Client: My target is a bacterial cytidylate kinase, the enzyme that phosphorylates CMP. Its sequence is: MRIVLVGPCGSGKTTIAERLHEHGLDAVAVGQEHSIIRDLWRHPEPDLVVFLDASLSTIRERRGDDWPEWLYCVELERLADARAHADLVIDTGRYTVDEVVERVLALASERARREH

My starting design is a 94-residue minibinder: SDAGLSPEELLKKQLEMAEELAKELDSMIEEFKKNNPGISEEDIEFLRDLAASLVKLVRSKILENPGQSLKSVDIHRDFAVNEIKVMQDYFANQ

Predicted complex (target, then binder):
Amino acid sequence: MRIVLVGPCGSGKTTIAERLHEHGLDAVAVGQEHSIIRDLWRHPEPDLVVFLDASLSTIRERRGDDWPEWLYCVELERLADARAHADLVIDTGRYTVDEVVERVLALASERARREH
Amino acid sequence: SDAGLSPEELLKKQLEMAEELAKELDSMIEEFKKNNPGISEEDIEFLRDLAASLVKLVRSKILENPGQSLKSVDIHRDFAVNEIKVMQDYFANQ
Repeated sequence: MRIVLVGPCGSGKTTIAERLHEHGLDAVAVGQEHSIIRDLWRHPEPDLVVFLDASLSTIRERRGDDWPEWLYCVELERLADARAHADLVIDTGRYTVDEVVERVLALASERARREH
Repeated sequence: SDAGLSPEELLKKQLEMAEELAKELDSMIEEFKKNNPGISEEDIEFLRDLAASLVKLVRSKILENPGQSLKSVDIHRDFAVNEIKVMQDYFANQ
């Protein structure tokens, strides 16, 4: 089962991917936020798509107050197709890393049961 | 650091960063071409056109907010660099 993680810079994609890997899951972050290709997120052929969301204020807490609003908006435009096809959208500013990981694990388990 | 810079000195330095970005993106594309000899000239031209557009975008954002920090402009540069890297990876893995 291939899980694709997408979200704006500073949303926690790398951290969540590492934690899911520790649970034996095949999770990969895709740089859709940097892509003029609308559906780059499809390239790894995902079974599940997880959108890791974060507000601009959350991004600024993580990356610095100088993080430009226009950049945040452009990244969200680049992410629109991935978000529309996400199996889970989760705000990483509202949940701990453990809580995000638990929700992704639950989704993966549910999908695996359905494939039987 | 942008400490002690006049508004004119800050803007000049910001625009110099955009010129440095143009050189950096050109160098990245030439290195990519060297390391990936099977890449079509059409895809290389796409990367060059994209790089020119990104430099123009960064320059326009500098001019729209000339009071922004050098750190903010550096974030603009990182965005442009990352866009070129994503497209290079896409072309290399088609």

Where does it sit?

Consultant: On a patch of helices and loops that includes target H34, S35, I36 and I37, along with D66, W67, P68, W70, L71, V74 and R78. Every structure and binding effect here is a computed judgment of the interface, not a measurement.

Client: Round one pairs I75H with V86N in binder helix 3. I75 rests on target D66, W67 and P68, and V86 on target H34 and S35. Any binding penalty?

Consultant: Yes, a large predicted penalty. H75 loses target D66, while N86 leaves target H34 and hydrogen-bonds to the backbone of G31. Polar groups may suit these packing sites poorly, though either swap could be responsible. The starting design remains the running best.

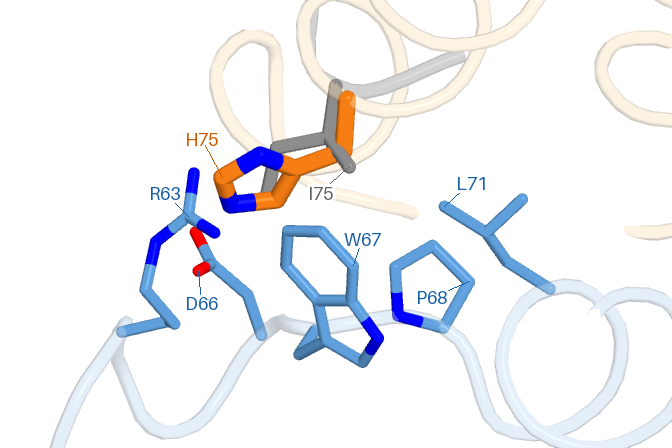
I75H beside target D66, W67 and P68, with the old side chain gray, the new one orange and target residues blue. The close-ups each come from a single predicted structure, whose polar contacts are dashed; the discussion ignores those that don't recur across predictions.

Client: Binder M87, in helix 3, lies against target I37. Which direction does binding move with M87L?

Consultant: Nowhere; the prediction stays flat. Leucine meets the same residue, so one hydrophobic side chain apparently stands in for another. The swap is set aside.

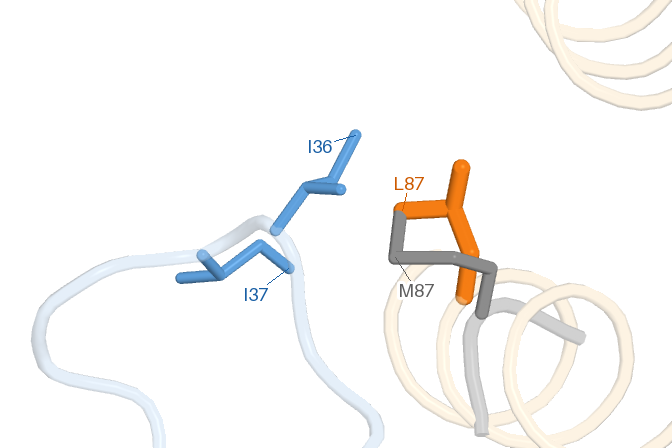
M87L beside target I36 and I37.

Client: Binder F79, also in helix 3, touches target W70, L71 and V74. Can I order F79E without worrying about losing binding?

Consultant: No, predicted binding drops sharply, so F79 stays. The variant can't be placed reliably, leaving its contacts unknown. Trading an aromatic ring for a charge probably costs both packing and hydration on this hydrophobic patch.

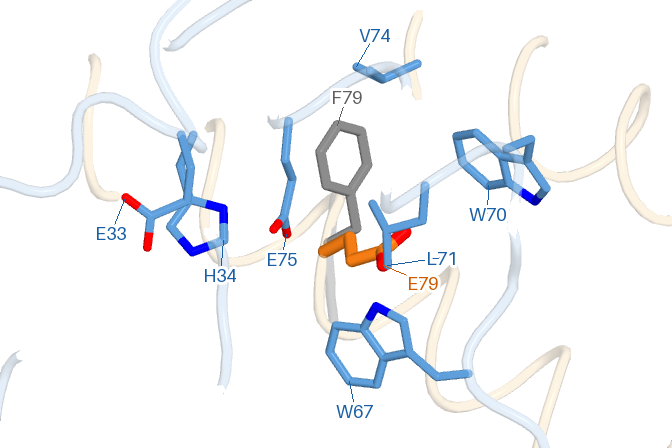
F79E laid onto the earlier design's pose, near target W70, L71 and V74.

Client: R77 in binder helix 3 has no lasting contact with the target. Should R77K be considered a gain-of-binding variant?

Consultant: No, it is predicted to be neutral and isn't adopted here. Lysine keeps the positive charge and likewise finds no steady partner.

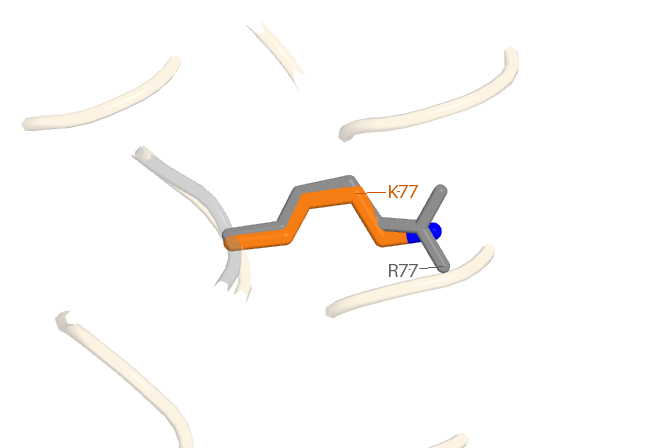
R77K, with no target residue close enough to draw.

Client: Binder K61, in helix 2, leans on target W70. Binder H76, in helix 3, touches target P68 and W70 and hydrogen-bonds to the latter. Does K61M with H76M impair binding?

Consultant: No, modelled binding is left intact. Both methionines meet target W70, and their packing may offset the lost hydrogen bond and P68 contact. The running best is unchanged.

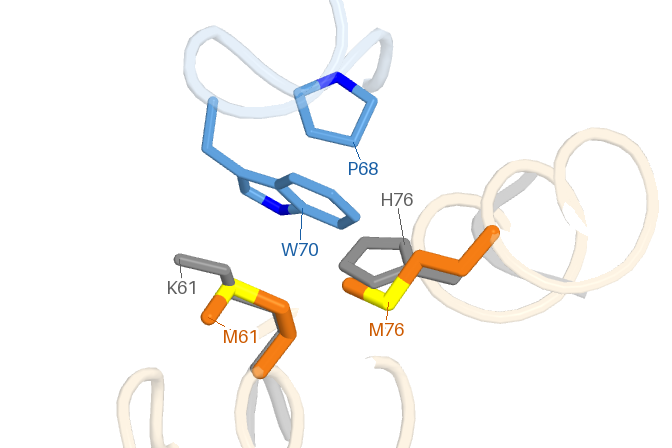
H76M and K61M beside target P68 and W70.

Client: The next round combines R77K, which has no steady partner, with M87L, next to target I37. Any binding penalty?

Consultant: None; it's a predicted bonus, and this becomes the running best. K77 still doesn't engage, and L87 still meets target I37. Each swap was neutral alone, and the contacts don't explain why the pair helps.

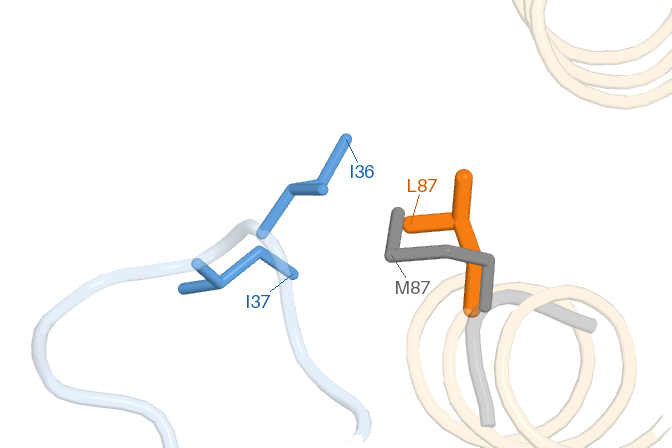
M87L with target I36 and I37.

Client: Binder K61 touches target W70, and binder S69, in a loop, hydrogen-bonds to target D66. Which way does binding move with K61Y and S69T?

Consultant: Downward in the prediction, so neither is kept. Y61 only grazes target W70, and T69 loses the hydrogen bond. Binder L57 and F79 also come off W70. That loosening may outweigh new contacts, including a salt bridge from binder K71 to target D66, but I can't separate the swaps.

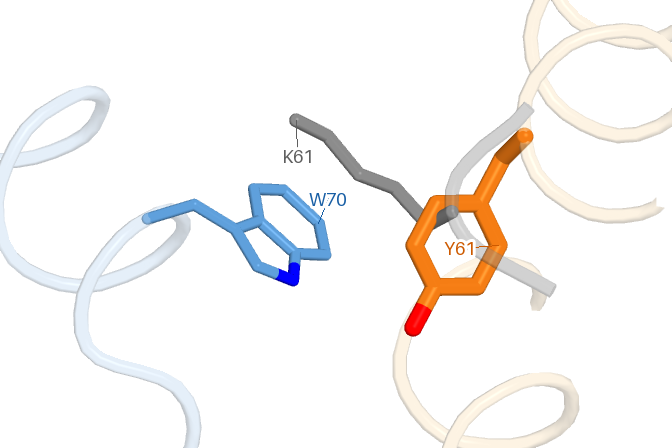
K61Y beside target W70.

Client: N93, at the end of binder helix 3, just brushes target H43. Can I order N93S without losing binding?

Consultant: Yes, binding is expected to hold steady. The shorter serine has no stable contact, suggesting that the original touch matters little. The running best keeps N93.

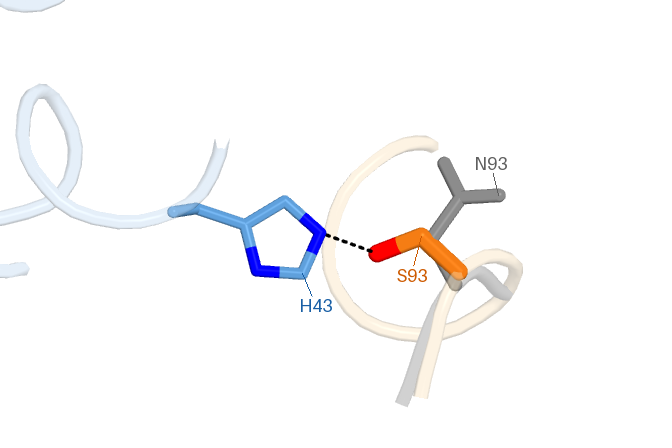
N93S near target H43.

Client: Back to binder I75, over target D66, W67 and P68. Does I75W count as a gain-of-binding variant?

Consultant: No, computed binding is about the same, and I75 stays. Tryptophan keeps those partners and reaches target R63, while target H34 trades binder V86 for F79. There seems to be room for a larger hydrophobic group, but no reward for it.

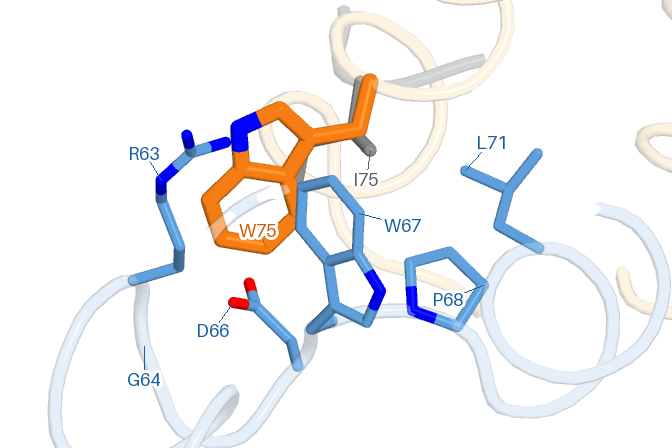
I75W among target R63, D66, W67 and P68.

Client: L50, in binder helix 2, scarcely reaches target I36. Does L50R impair binding?

Consultant: No, it improves predicted binding and joins the running best. R50 settles against target I36, as does binder L87, and binder F79 gains target R78. Arginine's long carbon stem can pack against a hydrophobic neighbour, and the added packing may outweigh placing its charge near the similarly positive target R78.

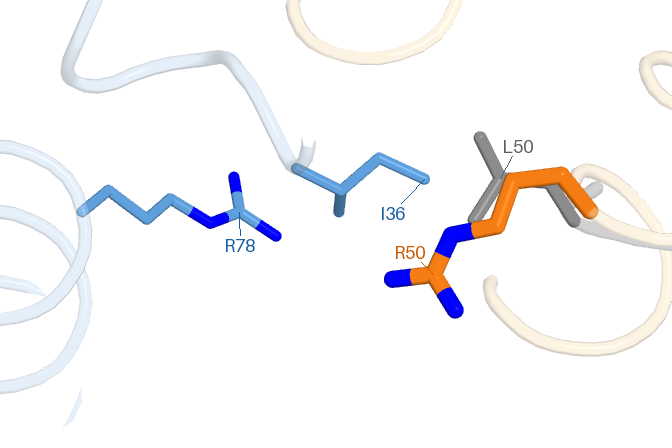
L50R with target I36 and R78.

Client: E24, in binder helix 1, makes no consistent target contact. Is there a penalty for E24K?

Consultant: None is predicted, and no bonus either, so E24 stays. Lysine doesn't engage the target either, which probably explains why the charge reversal is tolerated.

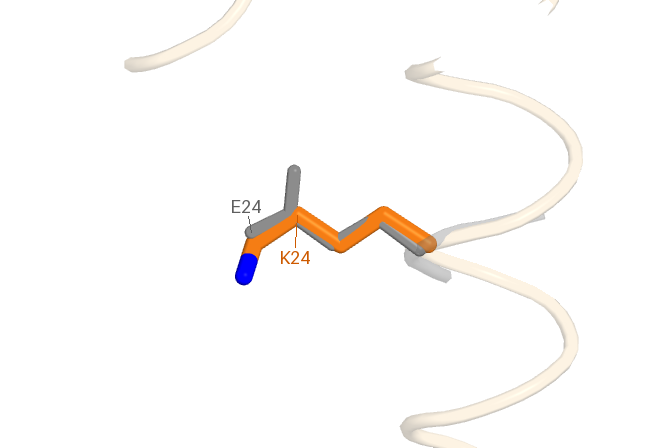
E24K, with no target residue near enough to show.

Client: Binder K61 rests on target W70, and N82, in binder helix 3, on target H34. Where does binding go with K61I and N82Y?

Consultant: Steeply downward in the prediction, and the pair is dropped. Both new residues keep those partners, but binder F79 leaves target W70 and picks up H34 and E75, while binder V86 loses H34. The altered shapes may unseat their neighbours, though neither swap is isolated.

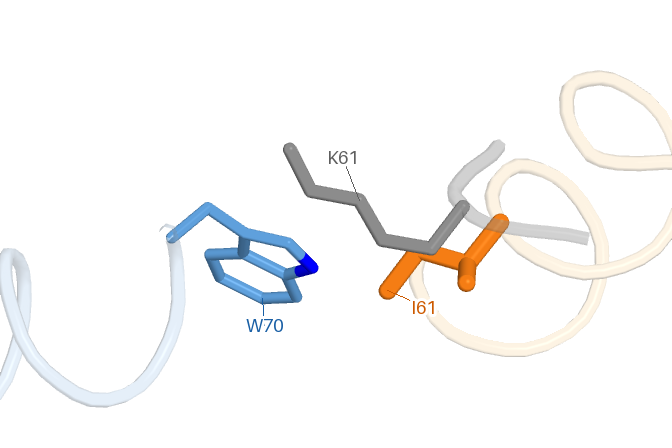
K61I next to target W70.

Client: This round is H76M alone. The binder's histidine touches target P68 and W70, with a hydrogen bond to W70. Can I order it without worrying?

Consultant: Yes, binding is expected to improve, and it enters the running best. M76 touches only target W70. Binder S72 gains a hydrogen bond to the backbone of target D66, while binder Y90 loses target L40. Flexible methionine may fit the tryptophan better and let nearby residues settle. The earlier neutral result included K61M and came before the other retained swaps, so either difference could matter.

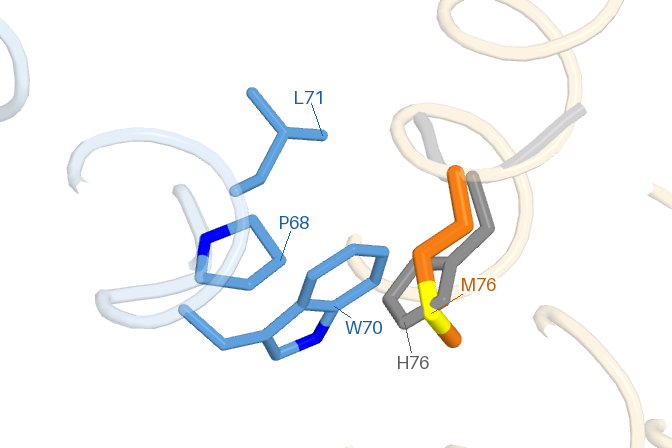
H76M beside target P68, W70 and L71.

Client: L57 and K61, in binder helix 2, both lie against target W70. Should L57K with K61I be considered a gain-of-binding variant?

Consultant: No, it loses heavily in predicted binding and is discarded. I61 still reaches target W70, but K57 and binder F79 don't, and binder S72 loses its hydrogen bond. A charge may be a poor substitute for leucine here, although K61I appears in another badly performing pair and could share the blame.

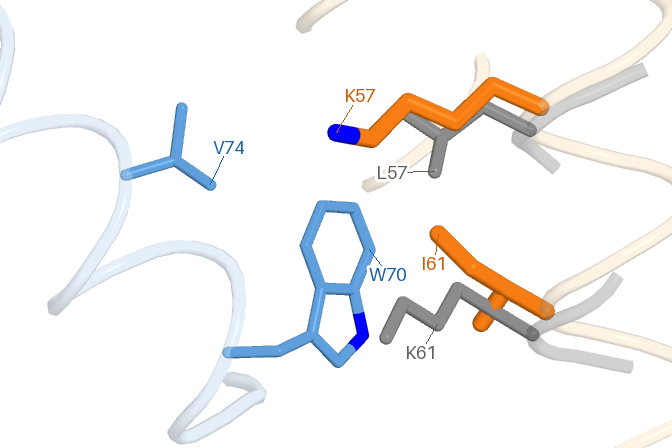
K61I and L57K with target W70 and V74.

Client: K23, in binder helix 1, has no regular partner on the target. Does K23E impair binding?

Consultant: No, predicted binding is intact, presumably because glutamate also stays out of the interface. The running best retains K23.

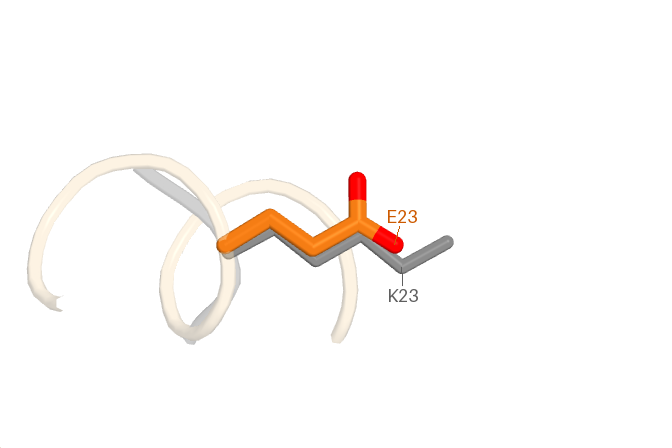
K23E, with no target residue within drawing distance.

Client: Binder M76 meets target W70, and E83, in the same helix, forms a salt bridge with target R78. Any penalty from M76Y with E83W?

Consultant: Yes, a large computed one, so both are left out. Y76 touches target P68 and W70, and W83 touches target H34 and R78. However, the salt bridge and binder S72's hydrogen bond vanish, and binder F79 loses target V74 and R78. Lost charge pairing, crowding by the rings, or both could be responsible.

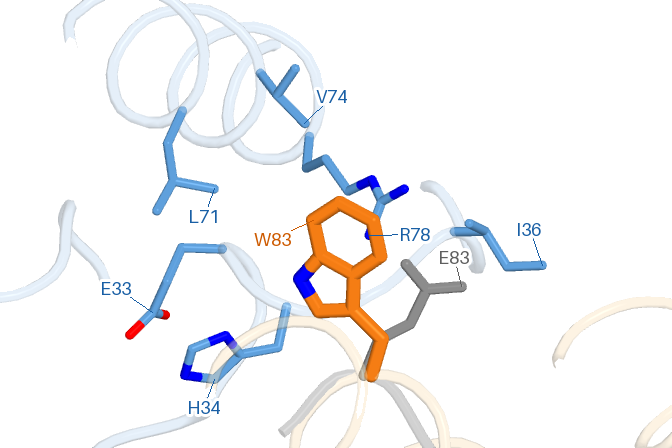
E83W near target H34, V74 and R78.

Client: With binder K61 still against target W70, which direction does binding move with K61S alone?

Consultant: Far downward, by prediction, so K61 stays. Serine makes no lasting contact, and binder I75 loses target D66. This suggests that lysine's long chain supplies packing against the tryptophan that serine is too short to provide.

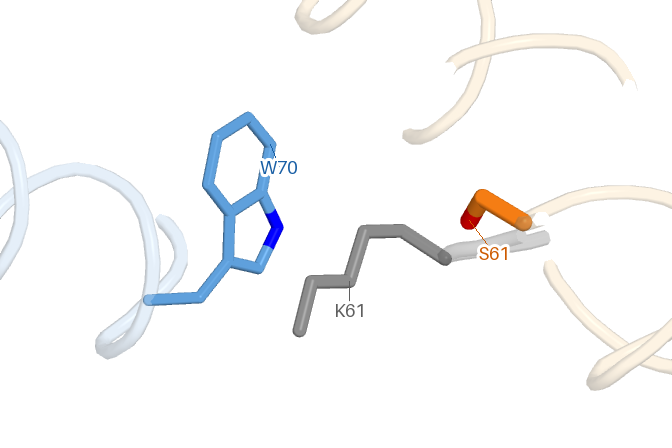
K61S near target W70.

Client: Which design comes out best overall?

Consultant: The one carrying L50R, H76M, R77K and M87L. Its interface is confidently modelled, and it is predicted to bind far better than the start: SDAGLSPEELLKKQLEMAEELAKELDSMIEEFKKNNPGISEEDIEFLRDRAASLVKLVRSKILENPGQSLKSVDIMKDFAVNEIKVLQDYFANQ

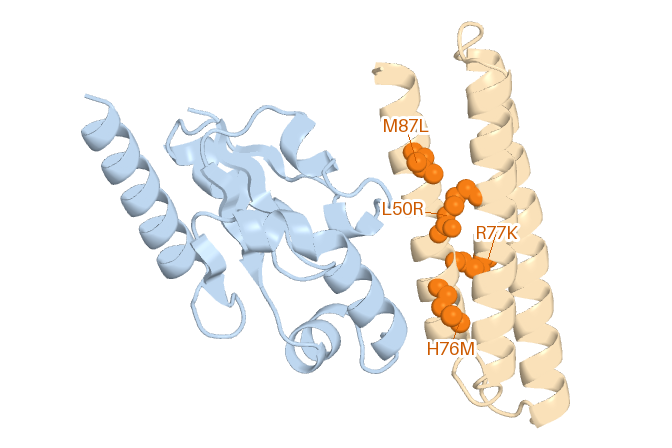
The final complex, with the target pale blue, the binder pale orange and side chains that differ from the start as orange spheres.

Client: So what does this target want from a binder?

Consultant: The predictions favor hydrophobic packing around target W70, supplied by binder L57, the stem of K61, flexible M76 and aromatic F79, which also covers target L71 and V74. Single swaps support positions 61, 76 and 79 most directly. Position 61 seems to want a long, unbranched chain, with methionine tolerated in one pair.

Around target I36 and I37, they favor binder R50 and L87, though L87's benefit appears only together with K77. They also favor keeping hydrophobic residues at binder 75 and 86, the salt bridge from binder E83 to target R78, and hydrogen bonds from binder S69 and S72 to target D66, although that evidence comes mostly from paired swaps.

They argue against an acid at binder 79 or a short side chain at 61, and more tentatively against a charge at 57 or bulky rings at 76, 82 and 83. Above all, they favor leaving binder F79 seated on its hydrophobic patch, even when a swap offers new contacts elsewhere.